The target was the Fe-S cluster assembly protein HesB from Paenibacillaceae, possibly a single domain of it.

Target sequence: MDFKMISKNAQYAAEDVLKSHIETAYRAAVGDDACEVSIASAIFDKDGVSFKAIALIFDQGGTIDFTGLIDFDLNVMLLLPEG

Starting nanobody binder, numbered sequentially along the chain: EVQLVESGGGLVQAGGSLRLSCAASGFTFPIQLVYWYRQAPGKEREWVAAIDINGNTLYADSVKGRFTISRDNSKNTVYLQMNSLKPEDTAVYYCNVHTYDDYNNLLDYWGQGTQVTVSS

Modelled complex:
């Protein structure tokens, strides 16, 4: 089966699960639940996902671009700006 | 000019070892998150190992216990020590660097790759 032929609904569901995991990791790393994360790009692998993401910060109205890796054992490596 | 140069690839027999280097030049700040990826002919690129600025590491299951990623910040260089090599490790190996600049822009760079060929 060619993954390019995955249905739009299946792709959307996989992106929702990934978004939830990245969002949880981001919130834990910065100590702030008042944000929403969207995925800008992702490379799916059999062992994990490398991604670029954007955090929308509710209280201050800004965005933060970040990147990272989540493996399928839920180990997370994030690159966040300092500050 | 920012450059990433992979080196250390070559032809090696199964069970052998190689050490790859990813040398970063032209950066005015330390490289932060570095991946090694590999791509075999006719296959999709796959993640191999990652190291962050603090030295934390992650590995793909297929290389755990055989490969070790490390960094030398004084040389702005990341290494991949590959032991117990198998024919299925044959691929072009790429380093991929993510870092923030002084304005908090997230930057992304790829090297051109180094060939590793493992003969049975």
């Amino acid at each position: 089966m060619d993954f390019k032929m995955i249905s739009k609904n299946a792709q959307y569901a996989a992106e929702d699960v990934l978004k939830s995991h990245i969002e949880t990791a981001y919130r834990a790393a910065v100590g702030d639940d008042a944000c929403e994360v969207s995925i800008a790009s992702a490379i799916f692998d059999k062992d994990g996902v490398s991604f670029k993401a954007i955090a929308l910060i509710f209280d201050q109205g800004g965005t933060i671009d970040f990147t990272g890796l989540i493996d399928f054992d839920l180990n997370v490596m994030l690159l966040l700006p300092e500050g | 000019e920012v450059q990433l140069v992979e080196s250390g690839g070559g032809l090696v027999q199964a069970g052998g070892s190689l050490r790859l280097s990813c040398a970063a030049s032209g950066f005015t700040f330390p490289i932060q998150l570095v991946y090694w990826y590999r791509q075999a002919p006719g296959k999709e690129r796959e993640w191999v190992a990652a190291i962050d600025i603090n030295g934390n590491t992650l590995y793909a299951d297929s290389v755990k216990g055989r490969f070790t990623i490390s960094r030398d910040n004084s040389k702005n260089t990341v290494y991949l020590q590959m032991n117990s090599l198998k024919p299925e490790d044959t691929a072009v190996y790429y380093c991929n660097v993510h870092t923030y600049d002084d304005y908090n822009n997230l930057l992304d760079y790829w090297g051109q790759g180094t060939q590793v060929t493992v003969s049975s």

All structures and effects below were computed rather than measured, with each effect judged from the modelled interface.

The first variant combined L to I at position 33 with Y to H at position 35, both in CDR1. Binder L33 had packed against target M77 and L79, while Y35 lay against target S50 and L69 and hydrogen-bonded to the G68 backbone. The variant was predicted to bind far less tightly than the starting design, which remained the incumbent. No reliable complex emerged, and either the altered branching or the shorter ring could have been responsible.

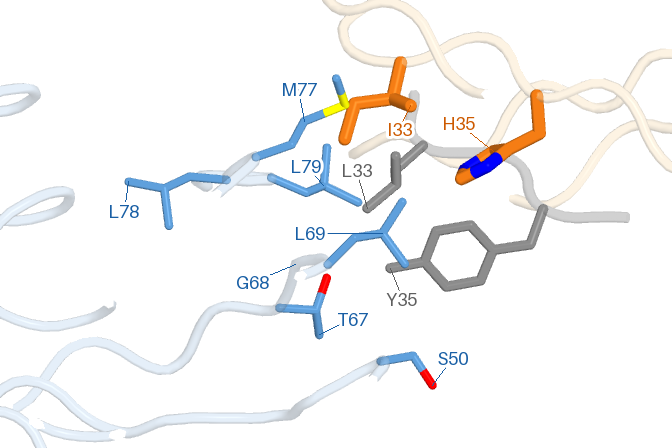
L to I at position 33 and Y to H at position 35 near target S50, G68, L69, M77 and L79, with old side chains gray, new ones orange and target residues blue. In every panel, a dashed line is a polar contact in that particular model; the text goes by what most predictions agree on, which may be fewer bonds.

D to H at position 52 replaced a CDR2 residue resting on target M77. It lowered predicted affinity sharply and left the binding geometry uncertain. The ring may have been too bulky beside the methionine.

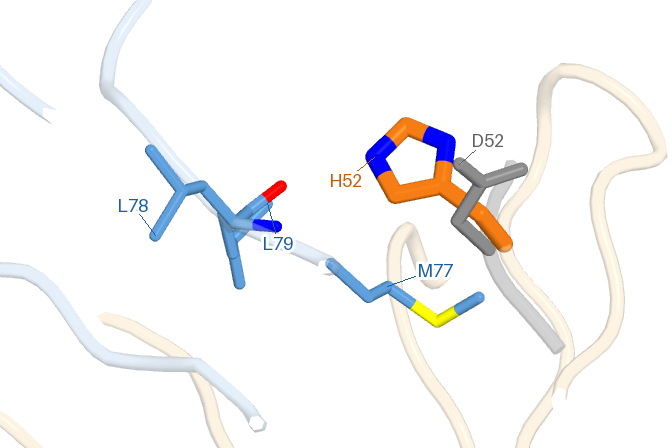
D to H at position 52, overlaid on the incumbent's pose near target M77 and L79.

Y to N at position 35 was paired with L to V at position 106. The tyrosine had contacted target S50, G68 and L69, and the CDR3 leucine had covered target D65, F66 and T67. Predicted engagement faded greatly, with no dependable placement of the binder. Both replacements were shorter and may have left gaps.

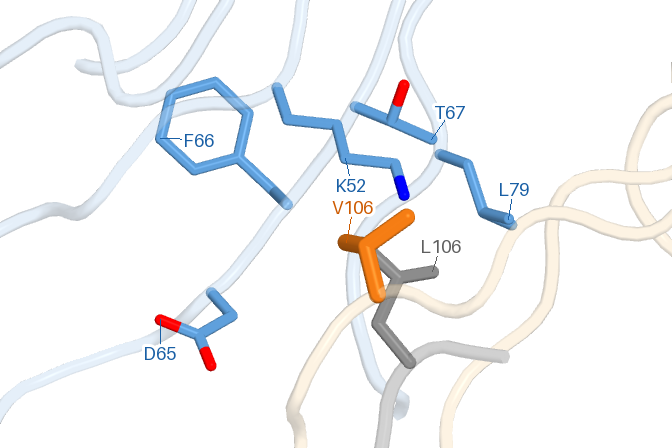
L to V at position 106, overlaid on the incumbent's pose near target D65, F66 and T67.

Y to F at position 35 removed the hydroxyl that reached target G68, while D to E at position 108 lengthened the CDR3 partner of target K52. The prediction was better, and this variant became the incumbent. F35 retained only the L69 contact, E108 kept the salt bridge, and binder A50 gained packing against target M77. The longer acid may have reached the lysine more comfortably, but neither mutation was tested alone.

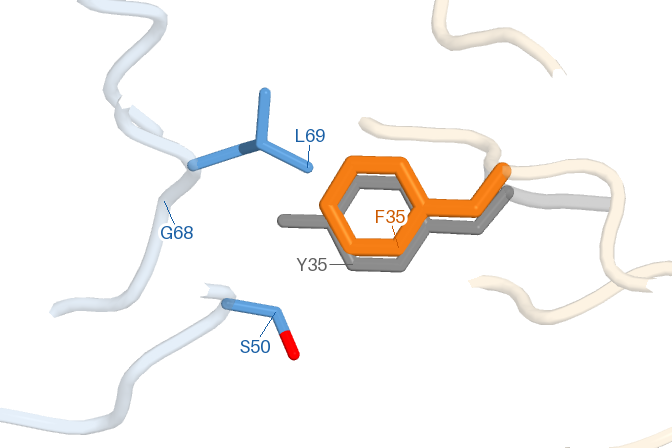
Y to F at position 35 beside target S50, G68 and L69.

H to E at position 98 altered a CDR3 residue lying against target T67. Against the incumbent, predicted binding was much weaker, and no convincing complex formed. Although target K52 was nearby, a carboxylate may have been costly to bury and a poor substitute for the ring.

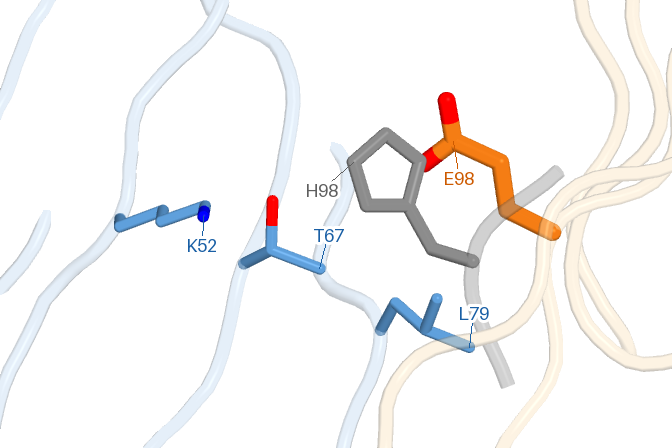
H to E at position 98 near target K52 and T67.

The next variant carried L to F at position 33 and H to N at position 98, whose original residues had touched target M77 and L79, and T67, respectively. It was predicted to bind less tightly than the incumbent. F33 added target G68 to its contacts, N98 kept T67 and hydrogen-bonded to target K52, and binder framework residues Y37 and E46 gained packing. These added contacts did not explain the decline.

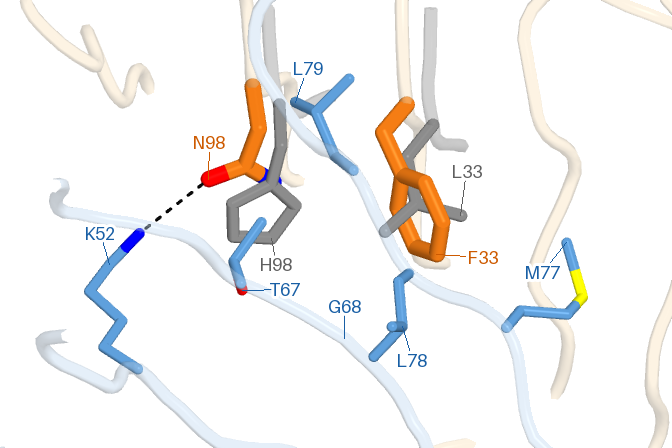
L to F at position 33 and H to N at position 98 near target K52, T67, G68, M77 and L79.

H to K at position 98, over target T67, accompanied E to D at position 108, the partner of target K52. Together they cut modelled affinity steeply and gave no trustworthy pose. Because aspartate had formed the salt bridge in the starting design, a new positive charge near K52 was the likelier cause.

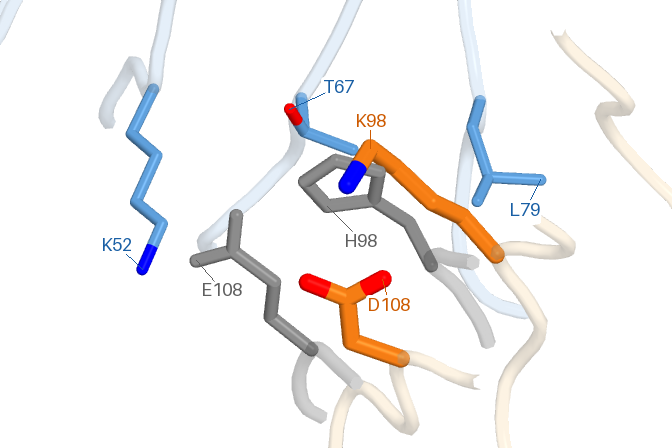
H to K at position 98 and E to D at position 108 near target K52 and T67.

In CDR2, A to F at position 50 was combined with N to K at position 56. The alanine had packed against target M77, which the asparagine only grazed. Engagement was predicted to fall drastically, and the binder found no settled position. A phenyl ring probably crowded the space that a methyl had filled, though the lysine may have contributed.

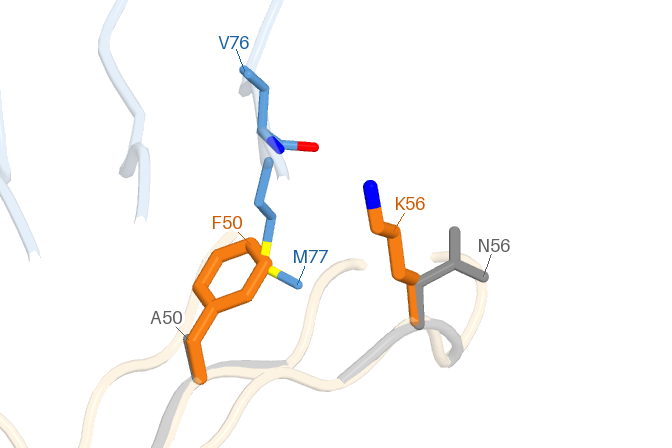
A to F at position 50 and N to K at position 56, overlaid on the incumbent's pose near target V76 and M77.

L to Y at position 33 changed only the leucine on target M77 and L79. The computed outcome was far worse, without a credible complex. This nonpolar patch appeared ill suited to a large ring ending in a hydroxyl.

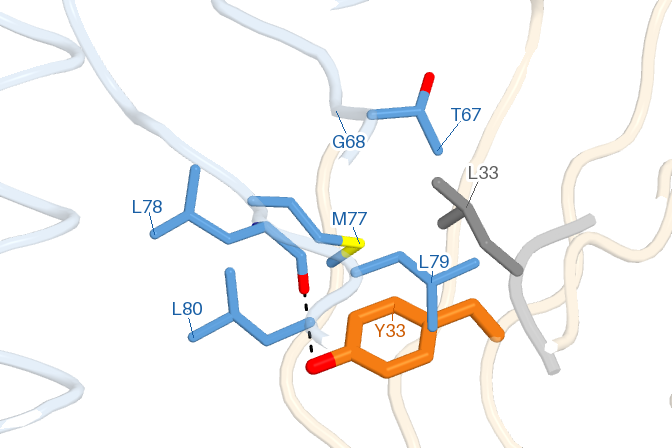
L to Y at position 33 near target G68, M77 and L79.

A to S at position 50 added a hydroxyl to the methyl facing target M77. Predicted binding was stronger than the incumbent's, and the mutation was carried forward. The serine only brushed M77, but binder W47 gained contact with target D71, and binder E46 no longer sat close to the like charge of target D45. The benefit may therefore have come from a small shift in docking.

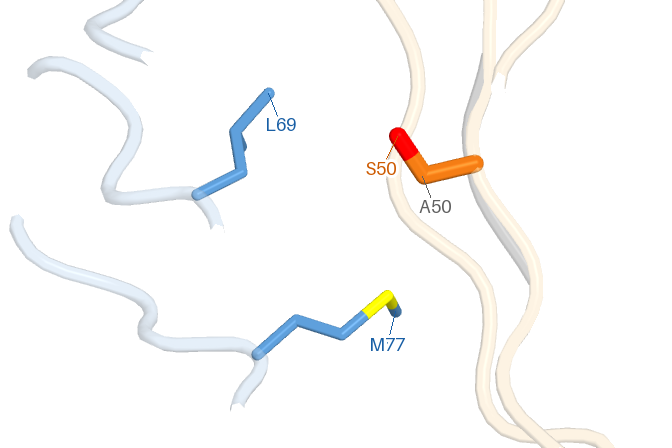
A to S at position 50 beside target L69 and M77.

S to E at position 50 and N to V at position 56 replaced two residues in marginal contact with target M77. The variant was predicted to bind much less tightly than the new incumbent and could not be placed reliably. Glutamate plausibly brought too much length and charge to a nonpolar site, although the valine's share was unknown.

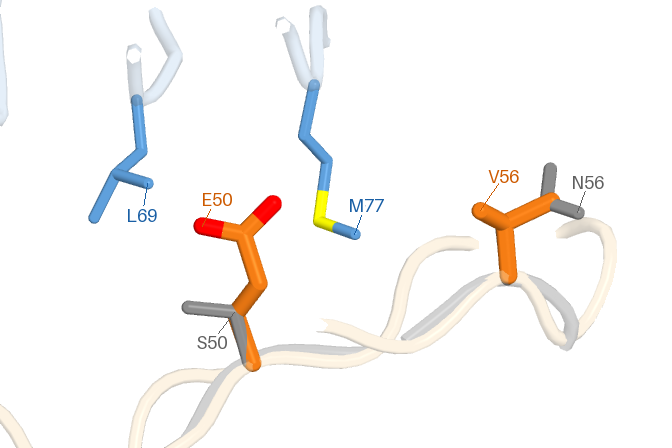
S to E at position 50 and N to V at position 56, overlaid on the incumbent's pose near target L69 and M77.

S to T at position 50, beside target M77, was tested with Y to G at position 100. This CDR3 tyrosine had hydrogen-bonded to the backbone of target D65 and L79 and packed against L79, L80 and P81. The pair greatly reduced predicted affinity and left the complex ill defined. Losing so well connected a side chain was the probable cause, leaving the effect of threonine unresolved.

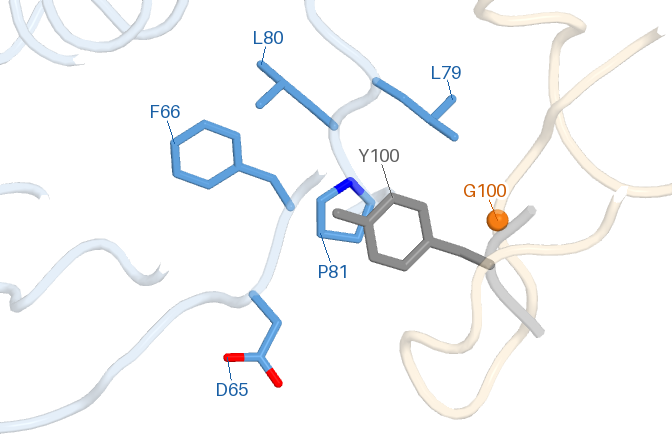
Y to G at position 100 near target D65, L79, L80 and P81.

F to Y at position 35, on target L69, was joined by S to K at position 50, at the edge of target M77. Modelled engagement weakened severely, and no clear binding mode remained. Tyrosine had been accommodated in the starting design, so the long, charged lysine was the stronger suspect.

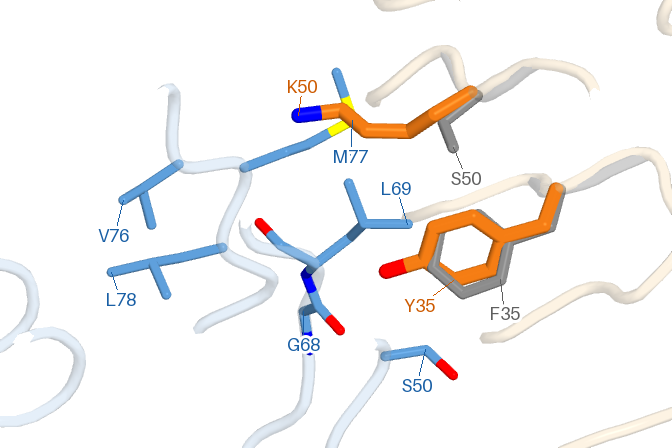
F to Y at position 35 and S to K at position 50, overlaid on the incumbent's pose near target G68, L69 and M77.

T to S at position 99 trimmed a CDR3 residue that scarcely reached target L79. The prediction showed essentially no difference, and the incumbent was retained. Serine made the same faint contact, while binder N104 lost its packing on target P81, suggesting that neither that contact nor the methyl mattered much.

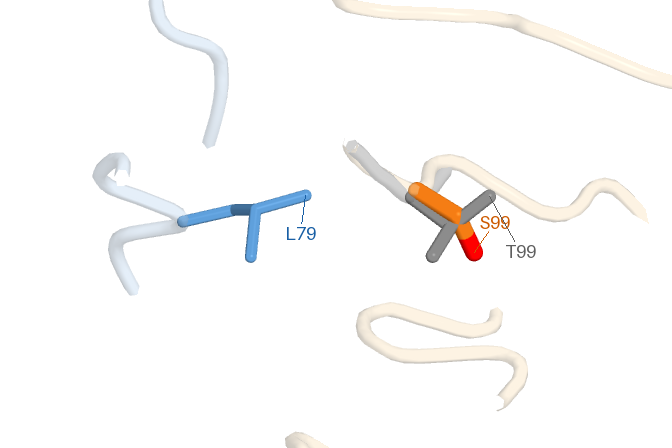
T to S at position 99 beside target L79.

Q to R at position 32 came with L to P at position 33. In the incumbent, the glutamine lay on target L79 and the leucine on T67, M77 and L79. Predicted binding was far weaker by comparison, with no assured pose. Proline may have both removed packing and distorted CDR1, though the arginine could not be excluded as a cause.

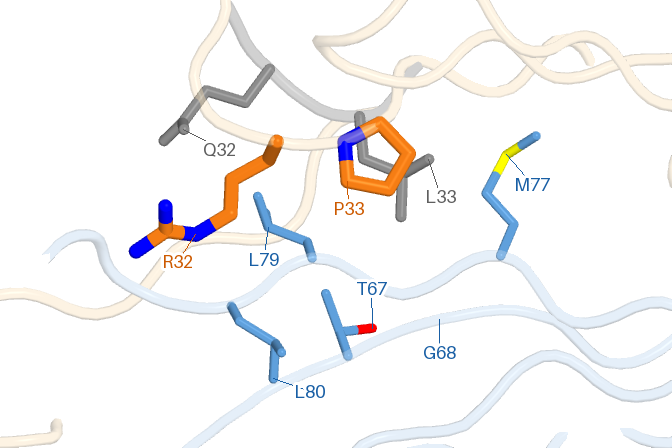
Q to R at position 32 and L to P at position 33, overlaid on the incumbent's pose near target T67, M77 and L79.

Q to G at position 32 removed a side chain resting on target L79, and F to Y at position 35 restored the hydroxyl to the ring on target L69. This variant was predicted to bind more tightly than the incumbent and replaced it. G32 hardly touched L79, while Y35 regained its contact with target S50 and its hydrogen bond to G68. Binder L33 gained packing on target G68, and binder L58 on target L69. Binder Y37, W47 and K64 lost interactions with target S50, D71 and D73, respectively. Glycine may have let CDR1 settle closer, but its effect could not be separated from the tyrosine's.

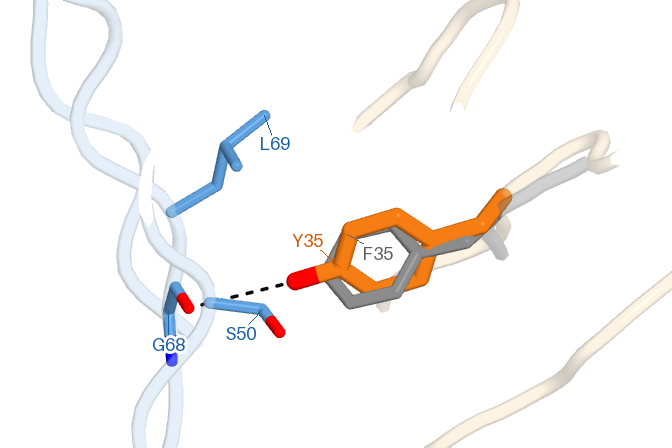
F to Y at position 35 beside target S50, G68 and L69.

That variant was the best overall, with a confidently modelled interface and far stronger predicted binding than the starting design. Its net mutations were Q to G at position 32, A to S at position 50 and D to E at position 108.

Final sequence: EVQLVESGGGLVQAGGSLRLSCAASGFTFPIGLVYWYRQAPGKEREWVASIDINGNTLYADSVKGRFTISRDNSKNTVYLQMNSLKPEDTAVYYCNVHTYDDYNNLLEYWGQGTQVTVSS

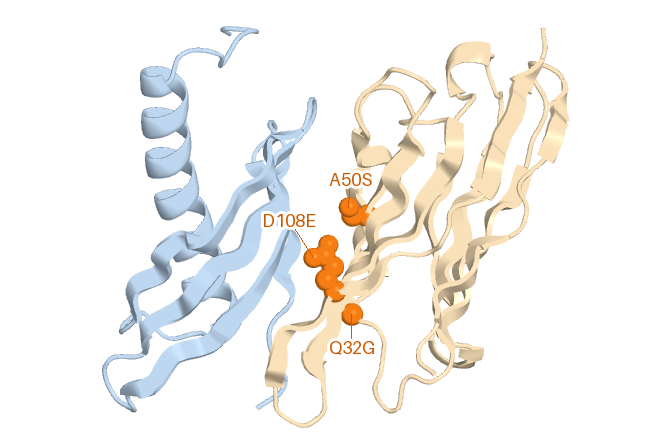
The final complex, with the target pale blue, the binder pale orange and side chains that differ from the start as orange spheres.

The predictions favored close coverage of the target's strand surface around T67, G68, L69, M77 and L79. On the binder, this meant leucine at 33, tyrosine or phenylalanine at 35, a small residue at 50 (serine over alanine) and aspartate rather than histidine at 52. In CDR3, the favored design kept H98 and L106 on target T67, Y100 bridging the backbone of target D65 and L79, and an acid at 108 facing target K52. Binder E46, W47 and L58 also contacted the target throughout the comparison of start and finish, but were never varied. Position 99 tolerated serine, and position 32 needed no side chain when paired with Y35. The predictions disfavored replacing L33 or H98, placing bulky or charged residues at 50, and shortening the side chains at 35, 100 or 106, although much of this evidence came from paired mutations.